# Minibinder variants against an Actinomycetota cysteine dioxygenase

The target is cysteine dioxygenase from Actinomycetota.

Target sequence: MLSTPVFSGPTRPRSTSRSVSTLPTRLRPPDLLRITDQGASDVLEGRFDHLLPGGGLWPTDERWATRLHSDDDLDVWLISWVPERSTELHDHAGSLGALTVLSGSLLEYRWAGTELKERHLDAGDQAAFPLGWVHDVMHDPASNTTGPTLSVHAYSPPLTAMSYYEVTERATLRRTRSELTAEPEKATR

Starting binder sequence: MRSAAEEARVRRRVRRFLARLLASQGLSPEEISRYRVRRIRRRRLAGSEGLFYTFEPYRPDDEEAAR

Predicted starting complex, target first:
């Protein structure tokens, strides 16, 4: 089976009989990519309609997010993006992440060691975020082909914290704050 | 793998979902009717091919010219 099954419910909490490895989770980036791909398809096919904003209308002035699935190893989120808002440069602490763009486009700036590199992600595109990935994400202002941008994100283990950064005059990252949070990719500006 | 009948059902549900997104942007039903669902392919992932859908403005003259 090459596709992730439809999410049917949480796994029992008792999966703790083995030691935590030096990696944050048994789910690997390809697993997360498959999970977000299936989640995006499920959203488009109406399987999560009960979780969407009332009347099918998304907020146009605020980012919106809802959790599609949660268990001890995995959180899956649907996120709506609005123009003129971004997440700031941040990481995902000890969690691996991935996304699939369901509709619209995202613009990502990623820290590449001495500079930010940009990437445009259109509907159907995917990205994975290993540990230490620092990026700033927003609705792609160059996109004008569809409605609001929607993406499906997976994090494993579930998010508990994010750190935020700025680029210094010496082309280094400086951590500016850390937050305890389970909600990914918040727009902070 | 989907049959033709299953694909048609999926396209109808996808159209309804995507039409609601355009309505949230303020487009009227008439304006939305000028979009068609475009099926998008992307790179194989773990031996399978992911298929996604978007709206694309319907432009018959452009389609005839592209033949």
């Amino acid at each position: 089976m090459l596709s992730t099954p439809v999410f049917s419910g949480p796994t029992r909490p008792r999966s703790t009989s083995r030691s935590v490895s030096t990696l944050p989770t048994r789910l690997r980036p390809p697993d997360l990519l498959r999970i977000t791909d299936q989640g995006a398809s499920d959203v488009l096919e109406g399987r999560f309609d009960h979780l969407l904003p009332g009347g099918g209308l998304w907020p146009t002035d605020e980012r919106w997010a809802t959790r599609l699935h949660s268990d001890d190893d995995l959180d899956v989120w649907l996120i709506s993006w609005v123009p003129e808002r971004s997440t700031e440069l941040h990481d995902h602490a000890g969690s691996l992440g991935a996304l699939t763009v369901l509709s619209g486009s995202l613009l990502e700036y990623r820290w590449a060691g001495t500079e930010l590199k940009e990437r445009h992600l259109d509907a159907g595109d995917q990205a994975a975020f290993p540990l230490g990935w620092v990026h700033d994400v927003m609705h792609d202002p160059a996109s004008n082909t569809t409605g609001p941008t929607l993406s499906v994100h997976a994090y494993s283990p579930p998010l508990t914290a994010m750190s935020y950064y700025e680029v210094t005059e010496r082309a280094t990252l400086r951590r500016t704050r850390s937050e305890l949070t389970a909600e990914p990719e918040k727009a902070t500006r | 793998m989907r049959s033709a009948a299953e694909e048609a059902r999926v396209r109808r549900r996808v159209r309804r979902f995507l039409a609601r997104l355009l309505a949230s942007q303020g487009l009227s039903p008439e304006e939305i009717s000028r979009y068609r669902v475009r099926r998008i392919r992307r790179r194989r992932l773990a031996g399978s091919e992911g298929l996604f859908y978007t709206f694309e403005p319907y432009r018959p003259d452009d389609e005839e010219a592209a033949r």

All structures and outcomes here are a model's predictions, not laboratory measurements.

## Round 1

The binder mutations p.Val10Ile and p.Leu18Ser together give a predicted loss against the starting design. Both sit in the binder's first helix, where Val10 rests against target Glu45 and Leu18 against target Leu44. The variant has no reliable pose. Serine may leave hydrophobic Leu44 poorly covered, but the two effects cannot be separated.

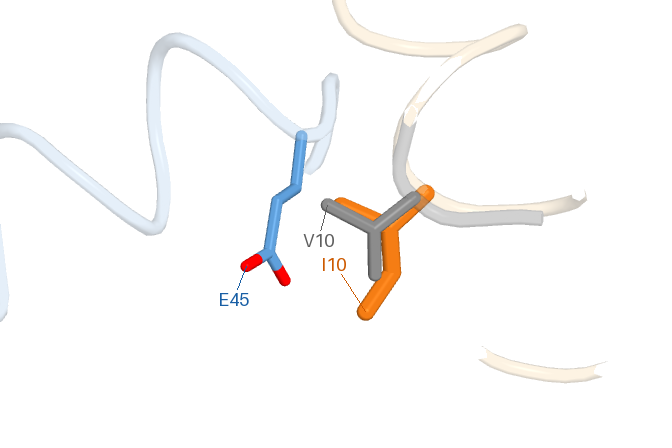
Binder p.Val10Ile beside target Glu45, with the old side chain gray, the new one orange and target residues blue. In every panel, a dashed line is a polar contact in that particular model; the text follows the consensus of the predictions, so the two can differ.

## Round 2

With p.Val14Leu, p.Phe17Tyr and p.Arg20Glu, the binder is predicted to bind much more weakly. In the starting helix, Val14 touches target Leu44, Arg20 forms a salt bridge with target Asp49, and Phe17 lies among target Val43, Leu44, Leu52, Trp58, Leu102 and Leu150. No dependable pose emerges. A hydroxyl in that hydrophobic pocket and a carboxylate near Asp49 are both plausible liabilities.

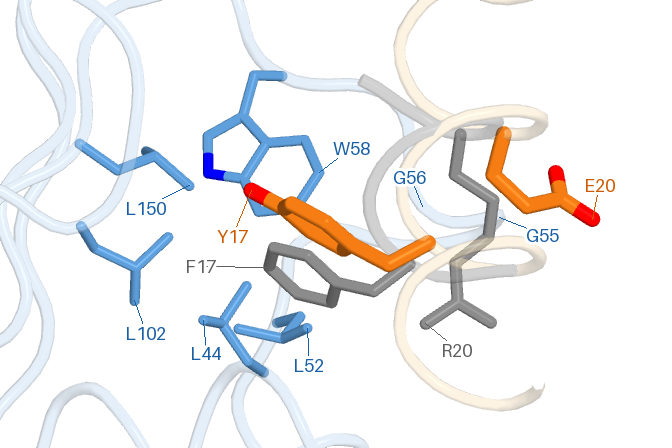
p.Phe17Tyr and p.Arg20Glu overlaid on the earlier pose, near target Leu44, Leu52, Trp58 and Leu102.

## Round 3

Combining p.Phe17Leu, p.Ala23Leu and p.Gln25Glu is expected to reduce affinity sharply. Before mutation, binder Ala23 only grazes target Leu57, while Gln25 lies against target Gly147 and Pro148. The model cannot place the variant with confidence. Leucine may underfill the pocket occupied by Phe17, although either accompanying mutation could contribute.

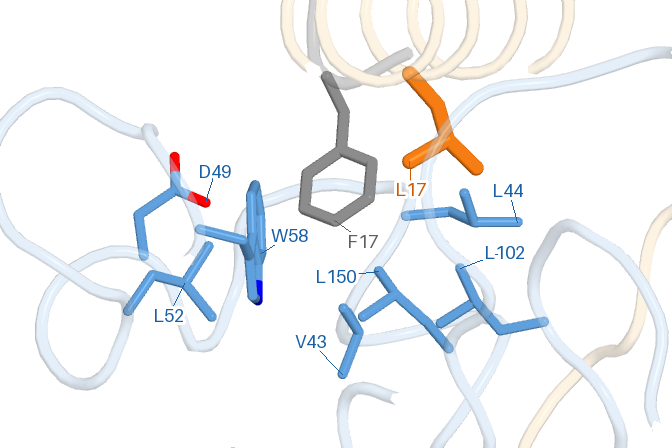
p.Phe17Leu overlaid on the earlier pose, among target Val43, Leu44, Leu52, Trp58, Leu102 and Leu150.

## Round 4

On its own, p.Phe17Tyr produces a large predicted loss. One added hydroxyl is enough to leave the binder without a reliable pose. The target pocket is lined with nonpolar side chains and probably offers neither room nor a hydrogen-bond partner for that group. This mutation could by itself account for round 2.

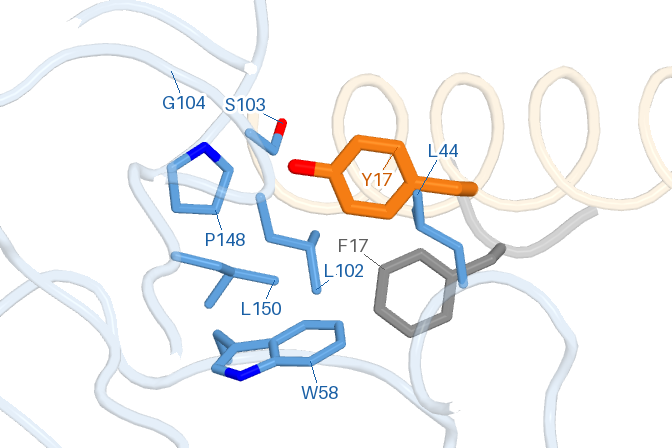
p.Phe17Tyr overlaid on the earlier pose, near target Leu44, Trp58, Leu102 and Leu150.

## Round 5

The single mutation p.Arg42Lys is expected to enhance affinity greatly, and the variant becomes the running best. In this binder loop, arginine forms a salt bridge with target Asp37; lysine pairs with target Asp125 instead, keeping the contact with Gly124. Binder Leu45 also gains a backbone hydrogen bond to target Gln126. The smaller charged group seemingly lets the loop settle better along this acidic stretch.

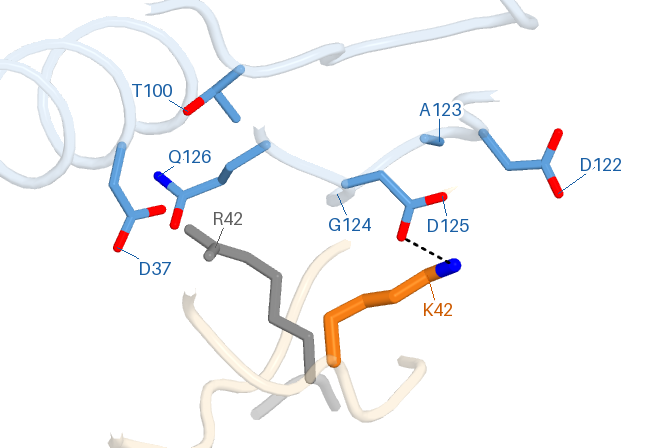
p.Arg42Lys with target Asp37, Asp122, Gly124, Asp125 and Gln126.

## Round 6

Adding p.Ser48Arg and p.Gly50Ala to the running best is expected to hurt substantially. Neither original loop residue touches the target consistently, and the variant has no trustworthy pose, so contacts do not explain the result. A bulky arginine or reduced backbone freedom might disturb the loop.

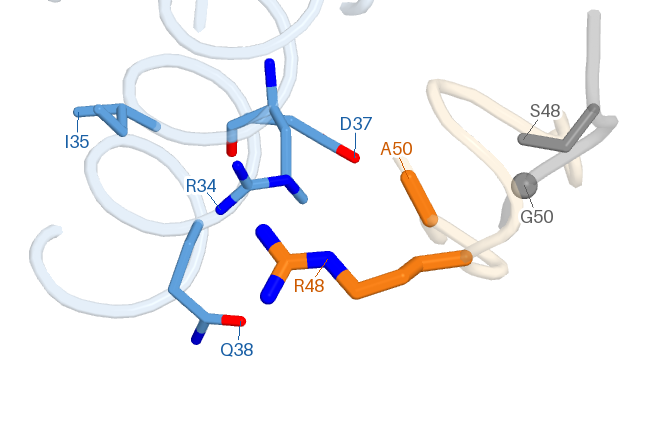
p.Ser48Arg and p.Gly50Ala overlaid on the earlier pose, near target Arg34, Asp37 and Gln38.

## Round 7

The variant carrying p.Leu18Trp and p.Arg20Tyr is expected to be a weaker binder. Trp18 keeps target Leu44 and reaches Ser103. Arg20, which in the running best hydrogen-bonds to the target backbone at Pro53 and Gly56, gives way to a tyrosine that retains only the Pro53 bond.

Binder Leu27 gains target Thr146, but binder Phe17 and Ser24 lose contacts with target Trp58, and binder Leu21 leaves target Leu150. The two large rings may seat the helix less favorably.

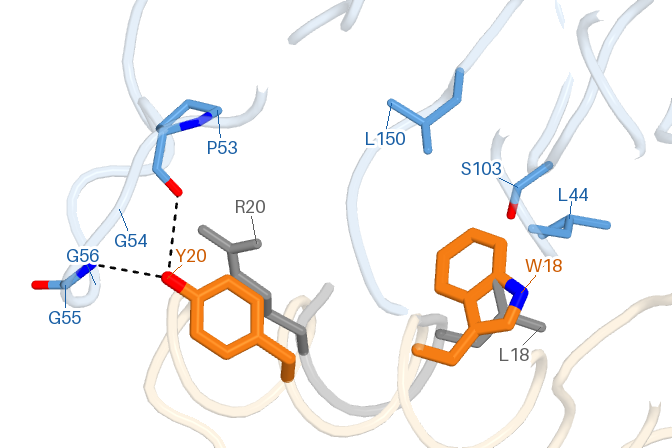
p.Arg20Tyr and p.Leu18Trp near target Leu44, Pro53, Gly56 and Ser103.

## Round 8

A large predicted loss follows p.Arg13Gln, p.Val14Met and p.Gln25Asp. The original helix residues lie against target Glu45, Leu44 and the Gly147–Pro148 loop, respectively, and the variant's placement is uncertain. Removing a positive charge beside Glu45 and adding a negative one may both be unfavorable on this acidic surface, though neither is tested alone.

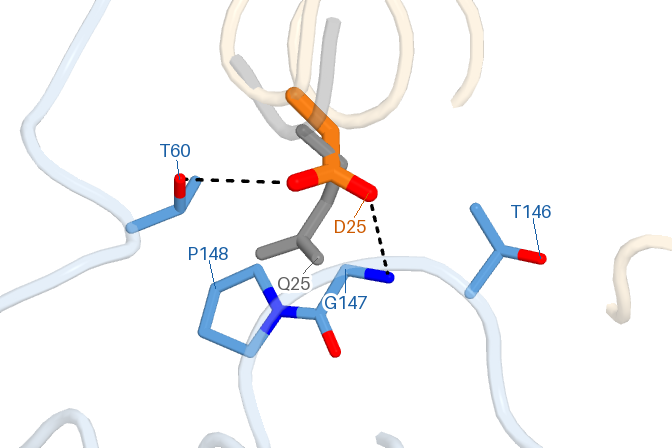
p.Gln25Asp near target Thr60, Thr146, Gly147 and Pro148.

## Round 9

Together, p.Arg13Phe, p.Leu18Tyr and p.Leu21Thr are predicted to make the binder bind far more weakly. In the running best, Arg13 meets target Glu45, Leu18 covers target Leu44, and Leu21 contacts target Trp58, Pro148 and Leu150. No reliable pose remains. Threonine, smaller and more polar, may serve that hydrophobic patch poorly, but the result does not single out any mutation.

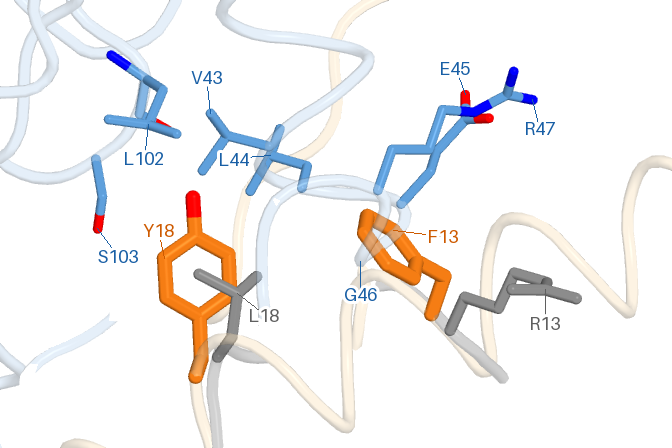
p.Arg13Phe and p.Leu18Tyr overlaid on the earlier pose, near target Leu44, Glu45, Arg47 and Ser103.

## Round 10

The set p.Phe17His, p.Arg20Met and p.Leu45Ile is expected to reduce affinity markedly. The variant cannot be positioned confidently. Histidine brings polarity to the Phe17 pocket, and methionine cannot reproduce Arg20's hydrogen bonds to the target backbone. Isoleucine alters the shape of loop residue Leu45, which contacts target Leu33, Gln126 and Ala127. Any of these could matter.

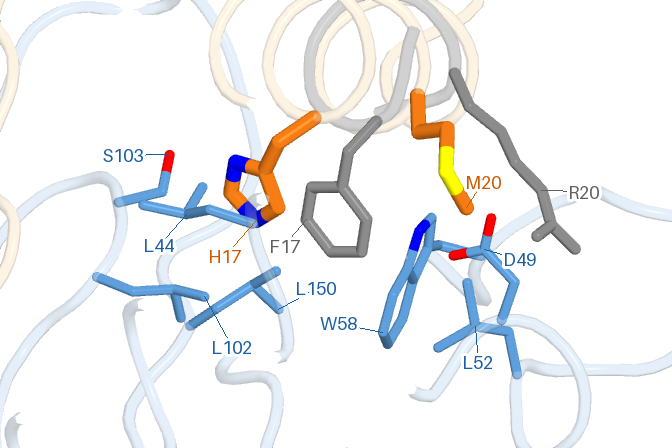
p.Phe17His and p.Arg20Met overlaid on the earlier pose, near target Leu44, Asp49, Leu52 and Trp58.

## Round 11

With p.Arg20Ala and p.Ser24Asp, the design is expected to be a much weaker binder. Helix residue Ser24 normally lies against target Leu57 and Trp58 and hydrogen-bonds to the Trp58 backbone. The variant lacks a dependable pose, perhaps because alanine forfeits Arg20's hydrogen bonds while aspartate puts a charge beside nonpolar side chains.

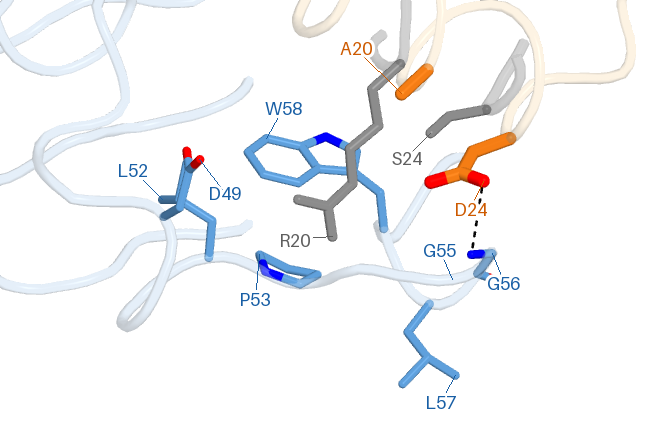
p.Ser24Asp and p.Arg20Ala near target Asp49, Pro53, Gly56, Leu57 and Trp58.

## Round 12

The mutations p.Arg2Tyr, p.Arg16Asn and p.Tyr35Val yield a large predicted loss. Near the binder's N terminus, Tyr2 gives up Arg2's salt bridge with target Glu45. Helix position 16 has no stable target contact before or after, and strand residue Val35 only brushes target Thr146.

The pose shifts: binder Phe55 reaches target Ser103, while binder Val10, Phe17 and Leu18 lose target Glu45, Trp58 and Leu44, respectively. The lost charge pair or altered internal packing may displace the helix.

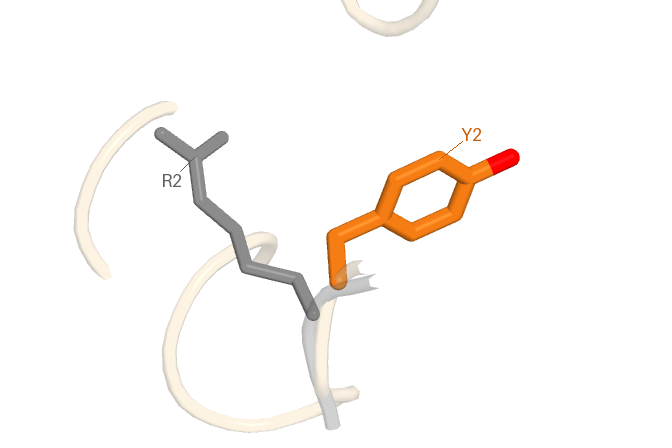
p.Arg2Tyr with the old binder overlaid on the new pose and no target residue close enough to draw.

## Round 13

Introduced alone, p.Tyr35Met is expected to hurt. Neither side chain at this strand position contacts the target steadily, so the effect is probably indirect. Binder Thr54 gains target Ala123 and Gly124, but binder Arg44 loses packing against target Asp37 and its hydrogen bond to the Gly124 backbone. Binder Leu45 also leaves target Leu33.

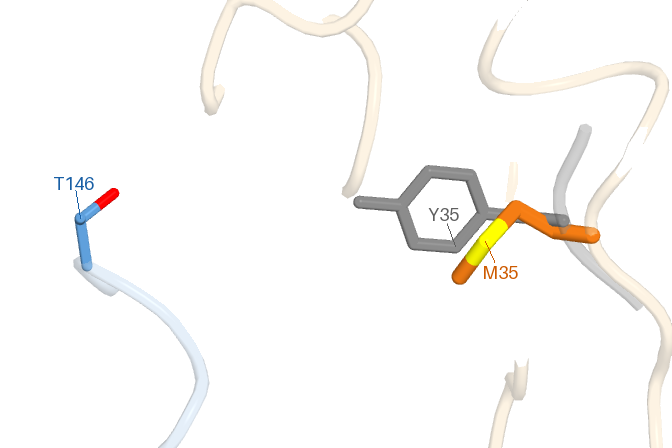
p.Tyr35Met near target Thr146.

## Round 14

The combination of p.Leu18Tyr, p.Tyr35Met and p.Phe52Leu is predicted to bind more tightly and becomes the running best. Tyr18 keeps target Leu44 and adds Ser103, while Met35 skims target Thr146. Binder loop residue Phe52 spans target Ala40, Leu44, Leu102, Ala123 and Gly124; its replacement touches only Ala40 and Ser41.

Binder Ile40 now covers target Ala123 and Gly124, and binder Gly50 forms a backbone hydrogen bond to target Asp37. Binder Leu21, Ser24 and Gln25 give up contacts with target Leu150, Trp58 and Gly147, respectively. The smaller leucine may allow repacking, but no mutation can be credited alone. Tyr18 and Met35 both appear in earlier predicted losses, so context seems to matter.

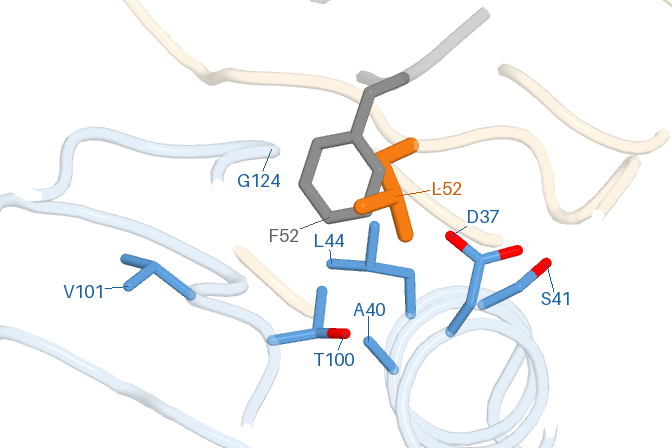
p.Phe52Leu near target Asp37, Ala40, Ser41, Leu44 and Gly124.

## Round 15

Introducing p.Phe17Ser, p.Arg44Ile and p.Leu52Gly is expected to reduce affinity severely. Serine cannot fill the Phe17 pocket, isoleucine cannot keep binder Arg44's salt bridge with target Asp37, and glycine has no side chain to rest on target Ala40 and Ser41. No reliable pose is found, plausibly because both helix and loop lose support.

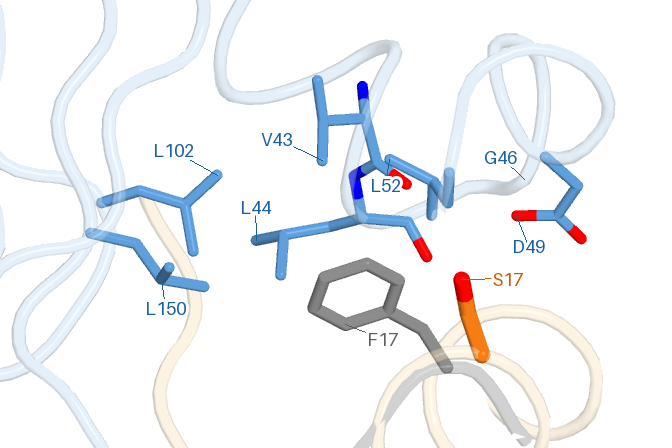
p.Phe17Ser overlaid on the earlier pose, among target Val43, Leu44, Leu52 and Leu150.

## Round 16

The pair p.Leu27Met and p.Gly50Ala gives a predicted gain and is carried forward as the running best. Loop residue Met27 touches target Thr146, as leucine does. Ala50 packs against target Asp37 in place of glycine's backbone hydrogen bond. Binder Ser48 gains a hydrogen bond to Asp37, and binder Arg44 trades packing there for a hydrogen bond to the target Gly124 backbone.

The loop may fit better, although neither mutation is isolated. Ala50 is tolerated here, suggesting that round 6 reflects Arg48 or the different background.

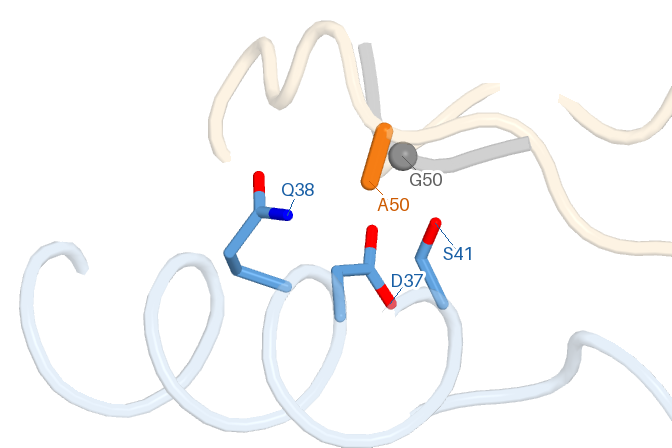
p.Gly50Ala beside target Asp37, Gln38 and Ser41.

## Round 17

A variant with p.Phe17Asn, p.Lys42Phe and p.Leu52Gln is predicted to bind far more weakly. In the running best, Lys42 forms salt bridges with target Asp122 and Asp125 and hydrogen-bonds to the Ala123 backbone, none of which a phenyl ring can do. Polar amides meanwhile replace hydrophobic binder Phe17 and Leu52. These mismatches probably explain the absence of a dependable pose.

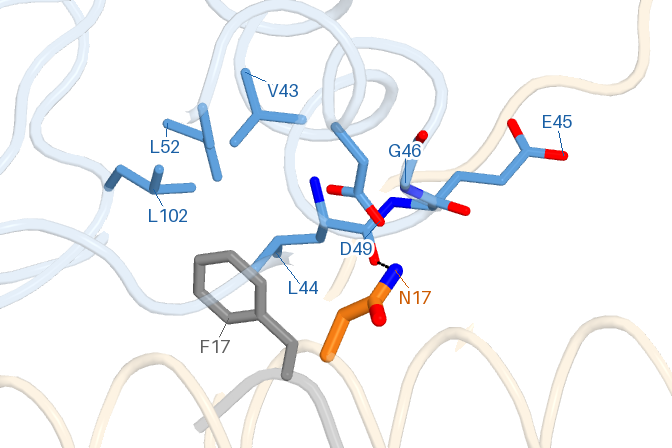
p.Phe17Asn among target Val43, Leu44, Leu52 and Leu102.

## Round 18

Pairing p.Tyr18Phe with p.Ala46Gln leads to a large predicted loss. Phe18 retains target Leu44 and Ser103 but loses Leu102. Loop residue Ala46 fits against target Pro30 and Leu33, with a backbone hydrogen bond to Arg34, whereas glutamine only grazes Leu33 and Gln126.

Binder Ile40 also loses target Ala123 and Gly124, and binder Lys42 loses its salt bridge with target Asp122. Glutamine may be too large for this spot, though the missing tyrosine hydroxyl could also contribute.

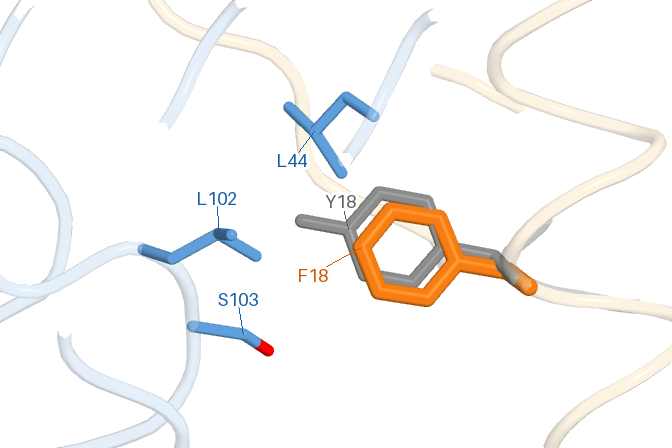
p.Tyr18Phe beside target Leu44, Leu102 and Ser103.

## Final design and target preferences

The best design overall comes from round 16 and carries p.Leu18Tyr, p.Leu27Met, p.Tyr35Met, p.Arg42Lys, p.Gly50Ala and p.Phe52Leu. It is predicted to bind much more tightly than the starting design, with a confidently modelled interface.

Final binder sequence: MRSAAEEARVRRRVRRFYARLLASQGMSPEEISRMRVRRIRKRRLAGSEALLYTFEPYRPDDEEAAR

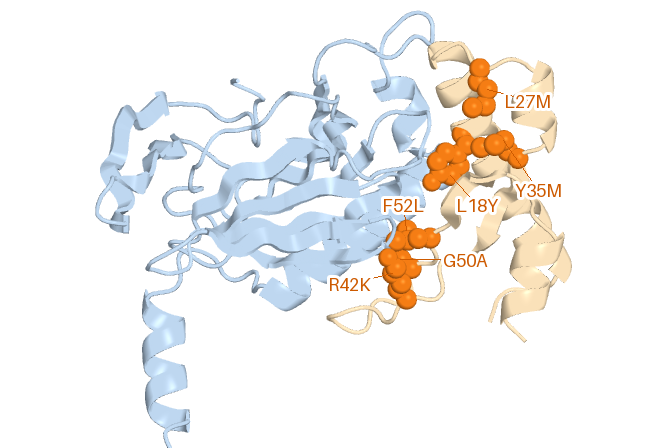
The final complex, with the target pale blue, the binder pale orange and side chains that differ from the start as orange spheres.

The predictions favor a binder helix with a hydrophobic face over target Leu44. Phe17 appears central: every variant replacing it shows a large predicted loss, although only tyrosine is tested alone. Binder Val14, Tyr18 and Leu21 extend this face, while Arg13 and Arg20 pair with target Glu45 and Asp49 at its edge.

In the binder loop, the predictions favor lysine over arginine at position 42, facing target Asp122 and Asp125, the only predicted gain traced to a single mutation. Binder Arg44 and Ser48 engage target Asp37, and Leu45 covers target Leu33. Small side chains at binder positions 46 and 50 and leucine at 52 fit along the target helix, though this evidence comes from combined mutations.

The predictions argue against polar or smaller residues at binder position 17 and, more tentatively, against new acidic residues at 20, 24 or 25, loss of the positive charges at 13, 20, 42 or 44, and long side chains at 46 or 48.